Designing a minibinder for copper resistance protein C

How can a small helical protein cover a patch where oily side chains, charged groups and exposed backbone lie side by side? Burying nonpolar surface is generally favorable, but polar groups that lose their water need new partners. This is the problem posed by a site of strands and loops on copper resistance protein C from Pseudomonadota.

Target sequence: MMTLAKHGITSLIVGGMLFSSQVLAHAHIDTANPADGANVSSPKTISLTFTESLELPFSGIELTNADGQAVPLGDSALRNKDMTLTAPVTKALTPGEYEIKWHALSTDGHKTDGDYHFNVTP

Starting binder, with 75 residues and three helices: DPLSTGTPAERRARAREIARNYLESFRTYARPVRDRRAMRRTFERVRRIFQRLRQPEALRQAKRAFERAMRANPQ

Co-folded model of the target and the binder:
Amino acid sequence: MMTLAKHGITSLIVGGMLFSSQVLAHAHIDTANPADGANVSSPKTISLTFTESLELPFSGIELTNADGQAVPLGDSALRNKDMTLTAPVTKALTPGEYEIKWHALSTDGHKTDGDYHFNVTP
Amino acid sequence: DPLSTGTPAERRARAREIARNYLESFRTYARPVRDRRAMRRTFERVRRIFQRLRQPEALRQAKRAFERAMRANPQ
């Protein structure tokens, strides 16, 4: 009985670690509730989950109705290892289109901002 | 760690960008302070970062902005 199986597993030894550019990563929205373009009943909370931890004092959410008027929100808070920025919706939203503008400073010092829209159904 | 990779020139550019972002954020958002504990944690991080970046001028500016924000909303 002869064992002929020699599997040439070429062990590629990669000398040195590849540098990761993760230090250049910026906070981006991973998940939003309401989602961009969603049709929802009046939400109780706006919740934005980012890819990085945030600085609460320098991160925020603004809500604007279809007439361009600011809609007051409750105090922002962080959840989920400081990656989820929340703001309470303190008064029921009337049906119509809304714009969320957000700004974030990640704990590694990178600024990002964005905006999106959602709709409240009757 | 945002300062652990890249060439010395790239690290210095990132350092300046980080300092600018924090200082602009202090000017734009730090008044009034709604959560004093969160602002203290943020300033502690800023201090460590600016010490590593060797940016004493930016640290002095950030300290003044922090102190102004904390005075505007005393405990």

All structures and mutation effects here are inferred from computational predictions, not measured. Each variant is made from, and compared with, the working design, meaning the best one so far.

1. What happens when the binder takes Y29F in helix 1 and Q61R in helix 3? The pair is predicted to destabilize the complex. F29 lacks the tyrosine hydroxyl but still rests against target F58, and position 61 has no lasting target contact before or after. Elsewhere, binder N21 and E24 lose their packing and salt bridge, respectively, with target K111. That may explain the setback, though neither mutation can be singled out. The starting sequence remains the working design.

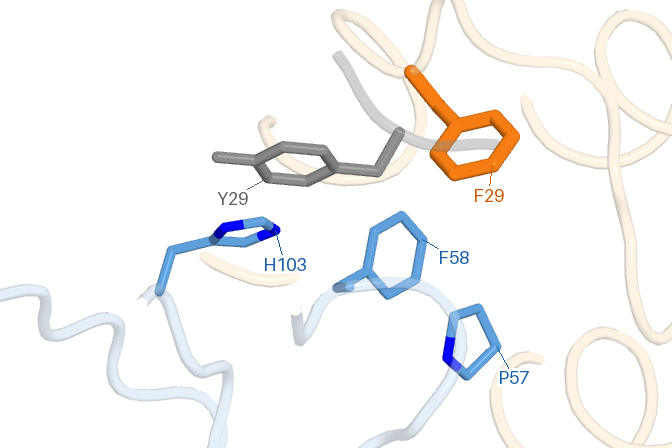
Y29F near target P57, F58 and H103, with the old side chain in gray, the new one in orange and target residues in blue. Here and below, any dashes link polar atoms that lie close in one sampled model; some don't hold up in repeat predictions, and the text doesn't count them.

2. How does Y29H fare alongside D1M at the binder's N-terminus? This variant is predicted to be harmful and is set aside. Neither residue at position 1 engages the target. Histidine keeps the contact with target F58, while binder A38 loses target L56. A smaller, more polar ring may be a poorer partner for phenylalanine, but its effect is not separated from that of D1M.

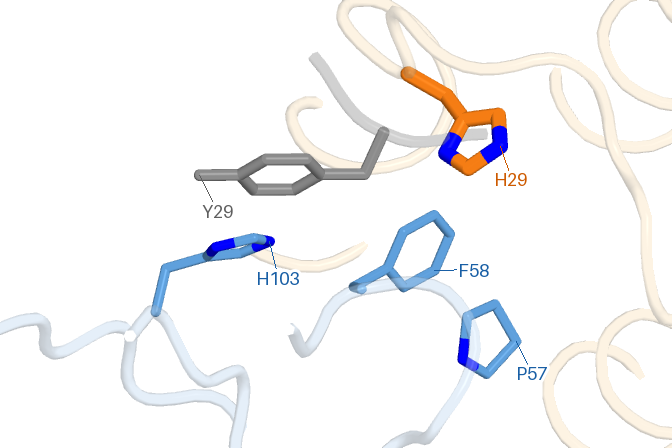
Y29H beside target P57, F58 and H103.

3. What does Y29K do on its own? It is predicted to destabilize the complex, so tyrosine stays. Lysine lies against target F58 and adds a hydrogen bond to the backbone of target P57, while binder N21 shifts its packing from target K111 to G109. A flexible, charged chain apparently cannot make up for the tyrosine ring, even with the new bond.

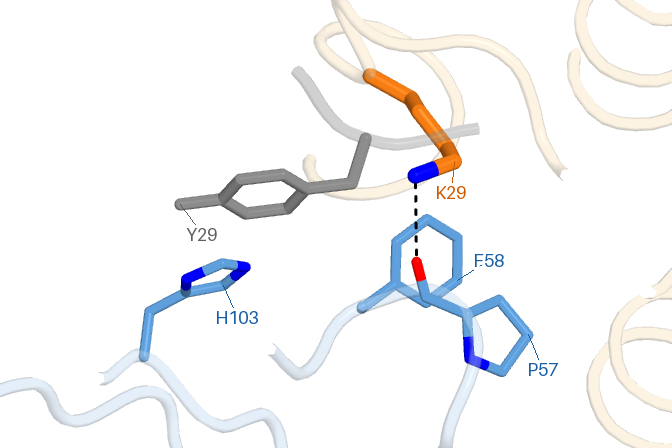
Y29K with target P57, F58 and H103.

4. What follows from combining Y29N with M39L in helix 2? The predicted effect is harmful, and neither mutation is kept. The short, polar N29 no longer reaches target F58. Methionine at 39 touched target P57 and F58, whereas leucine touches only P57. Binder V33 gains contact with P57 too, but this probably does not repay the loss of cover around F58.

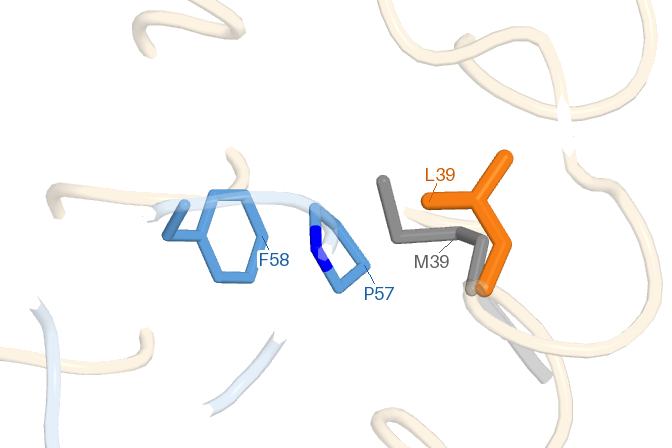
M39L next to target P57 and F58.

5. How does the complex respond to F26M in helix 1? The mutation is predicted to destabilize it, and F26 is retained. Both side chains lie against target F58, so the contacts alone do not explain the difference. A rigid aromatic ring may fit there better than flexible methionine.

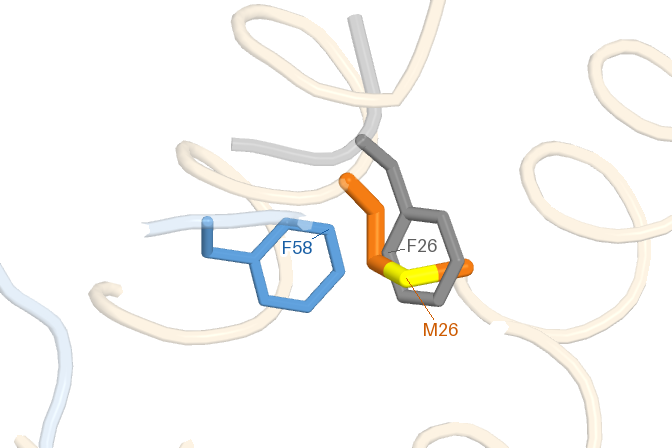
F26M beside target F58.

6. What comes of pairing Q61R with A69W, both in helix 3? Together they are predicted to stabilize the complex, and both enter the working design. Neither position has a persistent target contact before or after. Binder V33 gains contact with target P57, while binder R34 loses its salt bridge to target D75 and binder A38 leaves target L56. These shifts offer no clear explanation, and neither mutation is tested alone.

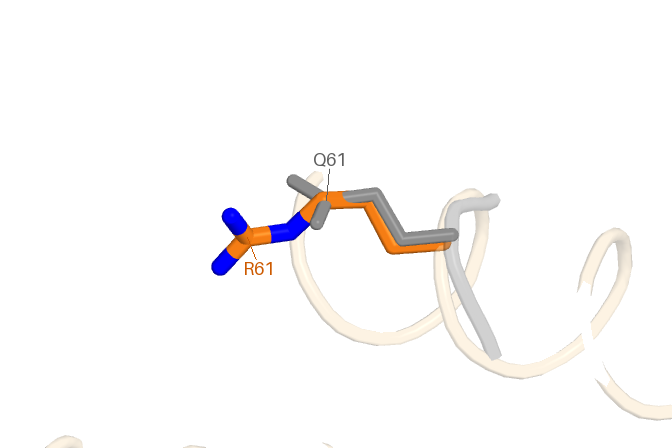
Q61R, with the old binder laid onto the new pose and no target residue near enough to draw.

7. What is the effect of E17V and Y22L in helix 1? They are predicted to be very harmful and are dropped. Binder Y22 packed against target E55, L105 and G109, and formed hydrogen bonds with E55 and the backbone of target T107. Leucine's side chain cannot make those bonds and only grazes L105 and G109. Position 17 also loses target L24, and binder A38 loses target P57. Removing the tyrosine is the likeliest cause, although it is not isolated.

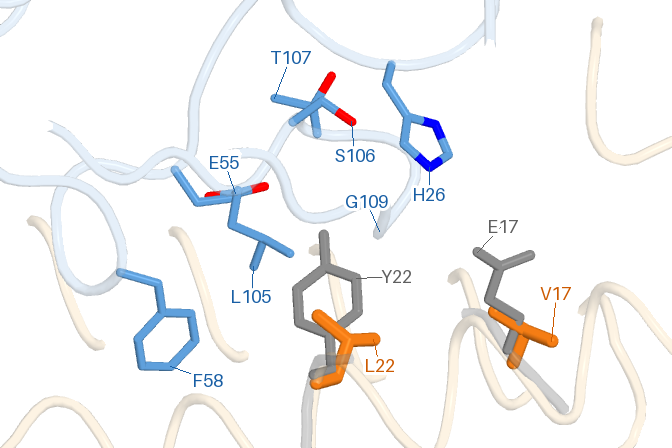
Y22L and E17V with target residues including E55, L105, T107 and G109.

8. How do R14T in helix 1 and N73H near the binder's C-terminus fare? This pair is predicted to be helpful and is carried forward. R14 only brushed target V23, threonine makes no lasting target contact, and position 73 makes none in either form. The contacts do not account for the gain, which could come from either mutation.

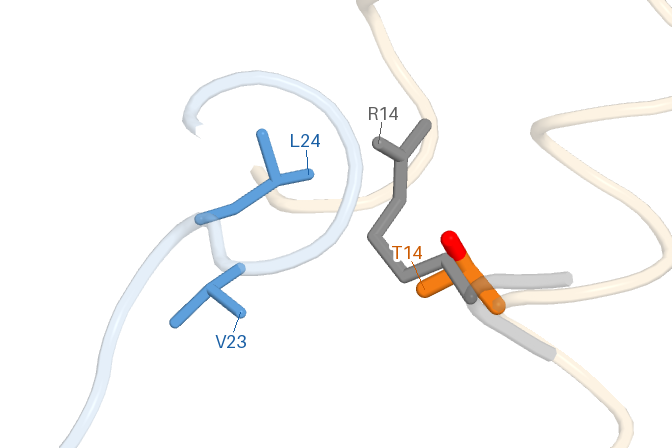
R14T near target V23 and L24.

9. What happens with A65V alone, in helix 3? It is predicted to destabilize the complex greatly, so alanine stays. Neither side chain engages the target, leaving no direct explanation at the interface. Valine is bulkier and less suited to helices than alanine, so it may disturb the binder's own fold.

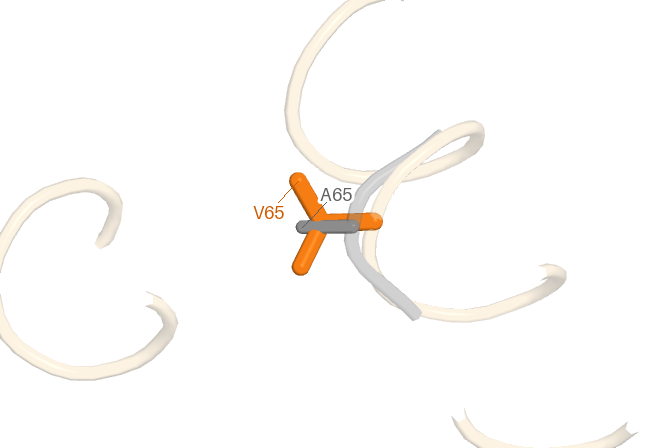
A65V, with no target residue close enough to show.

10. What do I18N and F26V do together in helix 1? The combination is predicted to be severely harmful and is discarded. Binder I18 lay against target G109, and binder F26 against target F58. The variant cannot be placed reliably on the target, so its contacts are unknown. Making one nonpolar side chain polar while shrinking another plausibly undermines both sides of the interface.

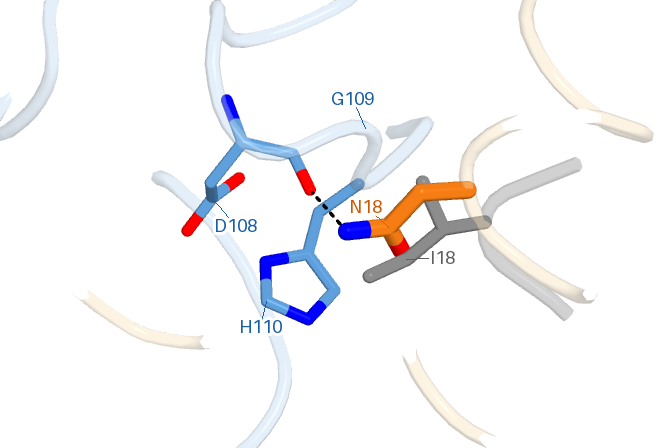
I18N with target D108, G109 and H110.

11. What results from placing arginines in helix 1 through E10R and N21R? They are predicted to destabilize the complex strongly, and the working design stands. Position 10 stays out of the interface. N21 hydrogen-bonded to the backbone of target G109 and packed against target K111. R21 instead lies along target G109 and H110, bonding to H110, while binder I18 picks up target D108. The short amide may suit this backbone better, though the added positive charge from either mutation could also matter.

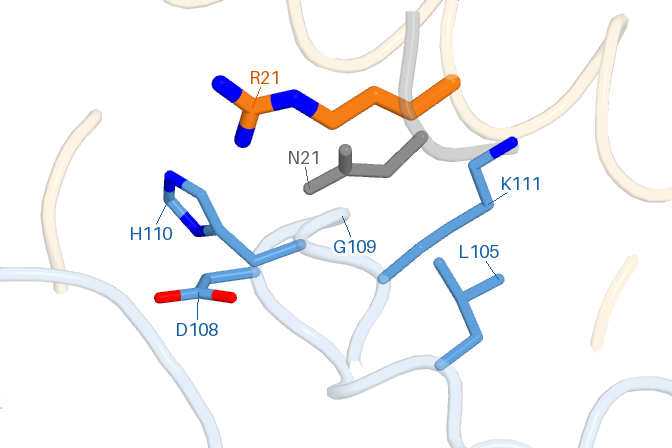
N21R among target L105, D108, G109, H110 and K111.

12. How does the binder fare with Y22R and F26L? The predicted harm is large, and both are left behind. Y22 supplied packing and hydrogen bonds around target E55 and T107, while F26 met target F58. No dependable arrangement emerges for the new complex. The result fits the earlier signs that these aromatic rings matter, without showing which matters more.

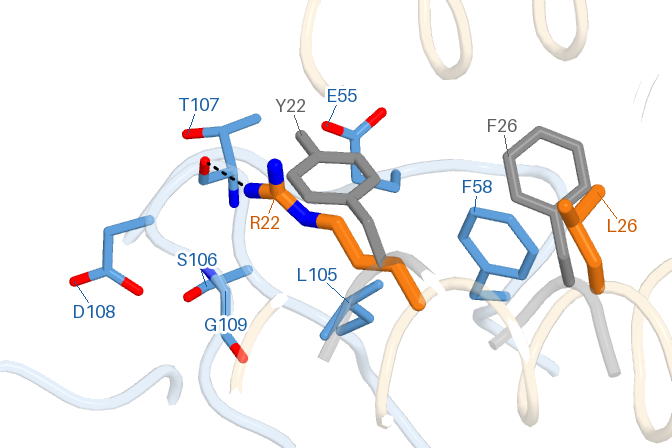
Y22R and F26L with target residues including E55, F58, L105 and T107.

13. What about I18Q with S25F, also in helix 1? This variant is predicted to be highly destabilizing and is not adopted. I18 contacted target G109, and the small S25 sat against target F58. The new binder's placement is too uncertain to assign contacts. Added polarity at 18, added bulk at 25, or both could be responsible.

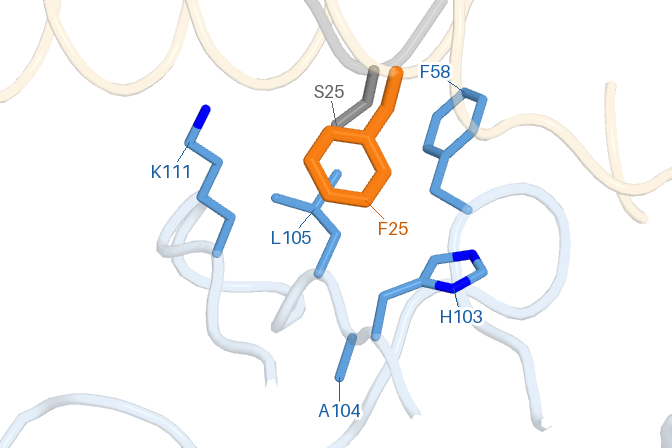
S25F near target F58, H103, A104, L105 and K111.

14. What does P32R do toward the end of helix 1? It is predicted to stabilize the complex and joins the working design. Proline had no lasting target contact, whereas arginine hydrogen-bonds to the backbone of target P57. Binder P2, Y29 and V46 gain contacts with target D108, P57 and F58, respectively. Meanwhile Y29 leaves target H103, and binder V33 and M39 leave P57. The benefit could come from the new bond or from removing proline, which restricts the backbone and lacks the amide hydrogen used in helices.

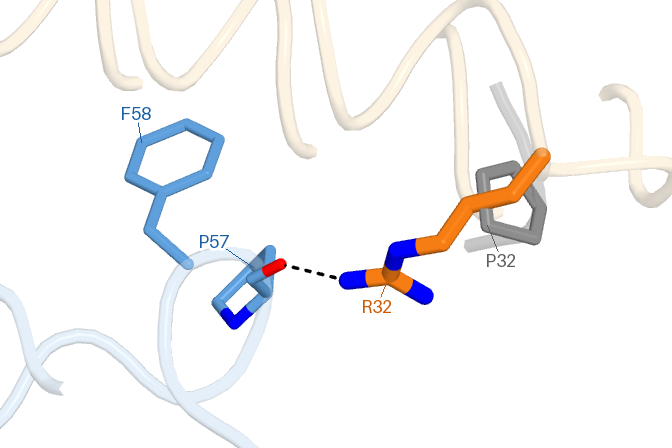
P32R beside target P57 and F58.

15. What if that position changes again, through R32F? The swap is predicted to be harmless but brings no gain, so R32 stays. Phenylalanine loses the bond to the backbone of target P57 and makes no persistent contact in its place. This suggests that the earlier benefit owes more to removing proline than to arginine's hydrogen bond.

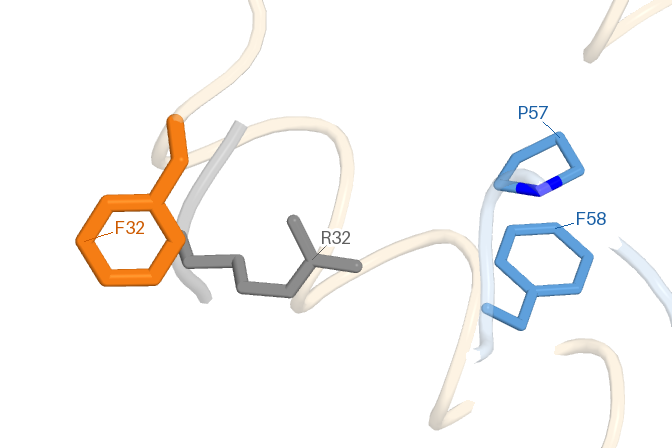
R32F beside target P57 and F58.

16. How does E17Q, which removes a negative charge from helix 1, affect the complex? Its predicted effect is about neutral, and E17 is retained. Neither side chain holds a target contact in this design, so the charge here seems to matter little.

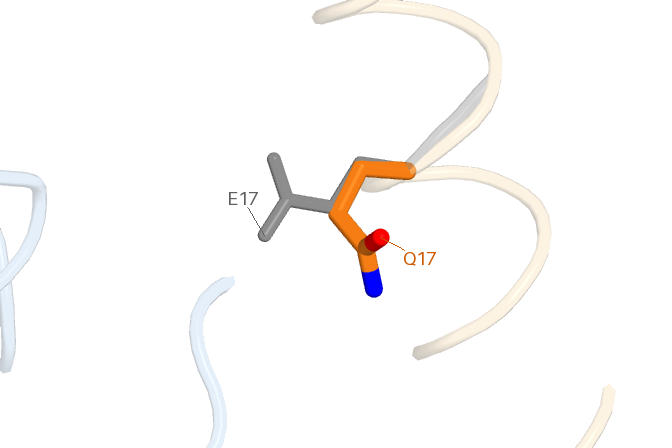
E17Q, with the old binder overlaid on the new pose and no target residue within drawing range.

17. What comes of Y22H together with I49K in helix 2? They are predicted to be harmful and are not kept. H22 preserves the hydrogen bond to target E55 and packs against target E55, L105 and T107, but loses target F58, G109 and the bond to the T107 backbone. Binder I49 only skimmed E55, whereas K49 bonds to that backbone. Binder I18 and R45 also gain target D108 and P57, respectively. These additions apparently cannot replace tyrosine's fit, though lysine may carry its own cost.

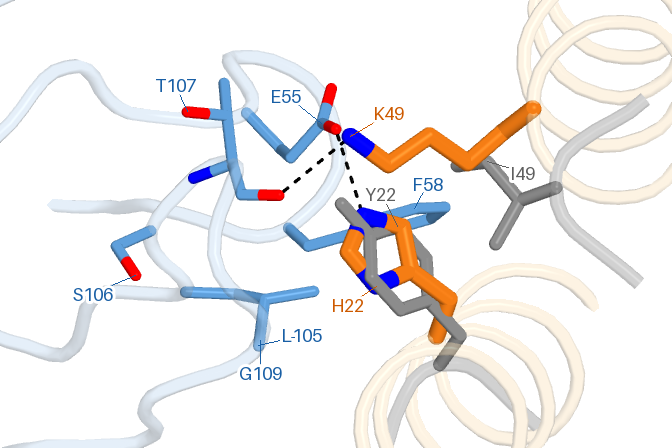
Y22H and I49K with target E55, F58, L105, S106, T107 and G109.

18. What happens when S25F is paired with V46I in helix 2? The pair is predicted to destabilize the complex sharply, leaving the working design unchanged. Serine touched target F58, and phenylalanine additionally reaches target H103, L105 and K111. Position 46 contacts F58 either way. Wider contact need not mean a better fit, as the large ring may crowd a closely packed spot. Both variants containing S25F fare very poorly, although neither isolates it.

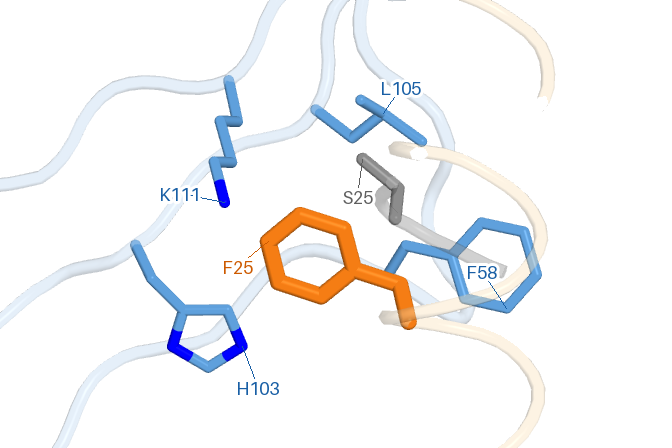
S25F among target F58, H103, L105 and K111.

The best design overall is variant 14, which carries R14T, P32R, Q61R, A69W and N73H. It is predicted to form a much more favorable complex than the starting binder, and its interface is modelled with confidence.

Final sequence: DPLSTGTPAERRATAREIARNYLESFRTYARRVRDRRAMRRTFERVRRIFQRLRQPEALRRAKRAFERWMRAHPQ

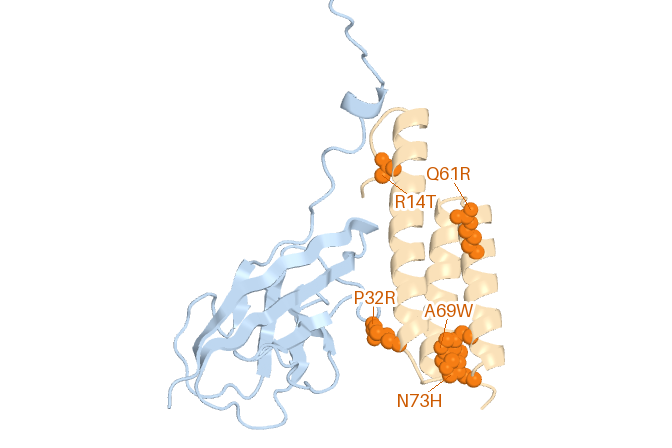
The whole final complex, with the target in pale blue, the binder in pale orange and side chains that differ from the start as orange spheres.

What, then, does this target want from a binder? The predictions favor a close-fitting, largely nonpolar surround for target P57 and F58, supplied by binder S25, F26, Y29, T42 and V46. Phenylalanine is preferred at 26 and tyrosine at 29, while position 25 probably needs to stay small. They also favor tyrosine at 22, whose ring and hydroxyl suit a spot that combines packing against target F58, L105 and G109 with hydrogen bonds to target E55 and the T107 backbone.

Around this center, the favored design keeps nonpolar I18 against target G109 and the short amide of N21 bonded to that residue's backbone. The evidence for binder positions 18, 21, 22 and 25 comes only from paired mutations. Salt bridges from binder E24 to target K111 and from binder R45 to target E55 match the site's charges, and binder P2 rests on target D108, though none of these is tested by mutation.

Finally, the predictions favor replacing proline at binder position 32, where arginine and phenylalanine serve about equally. They argue against giving up the interface's aromatic residues, against valine at 65 despite its lack of target contact, and, more tentatively, against bulk at 25, polarity at 18 and arginine at 21.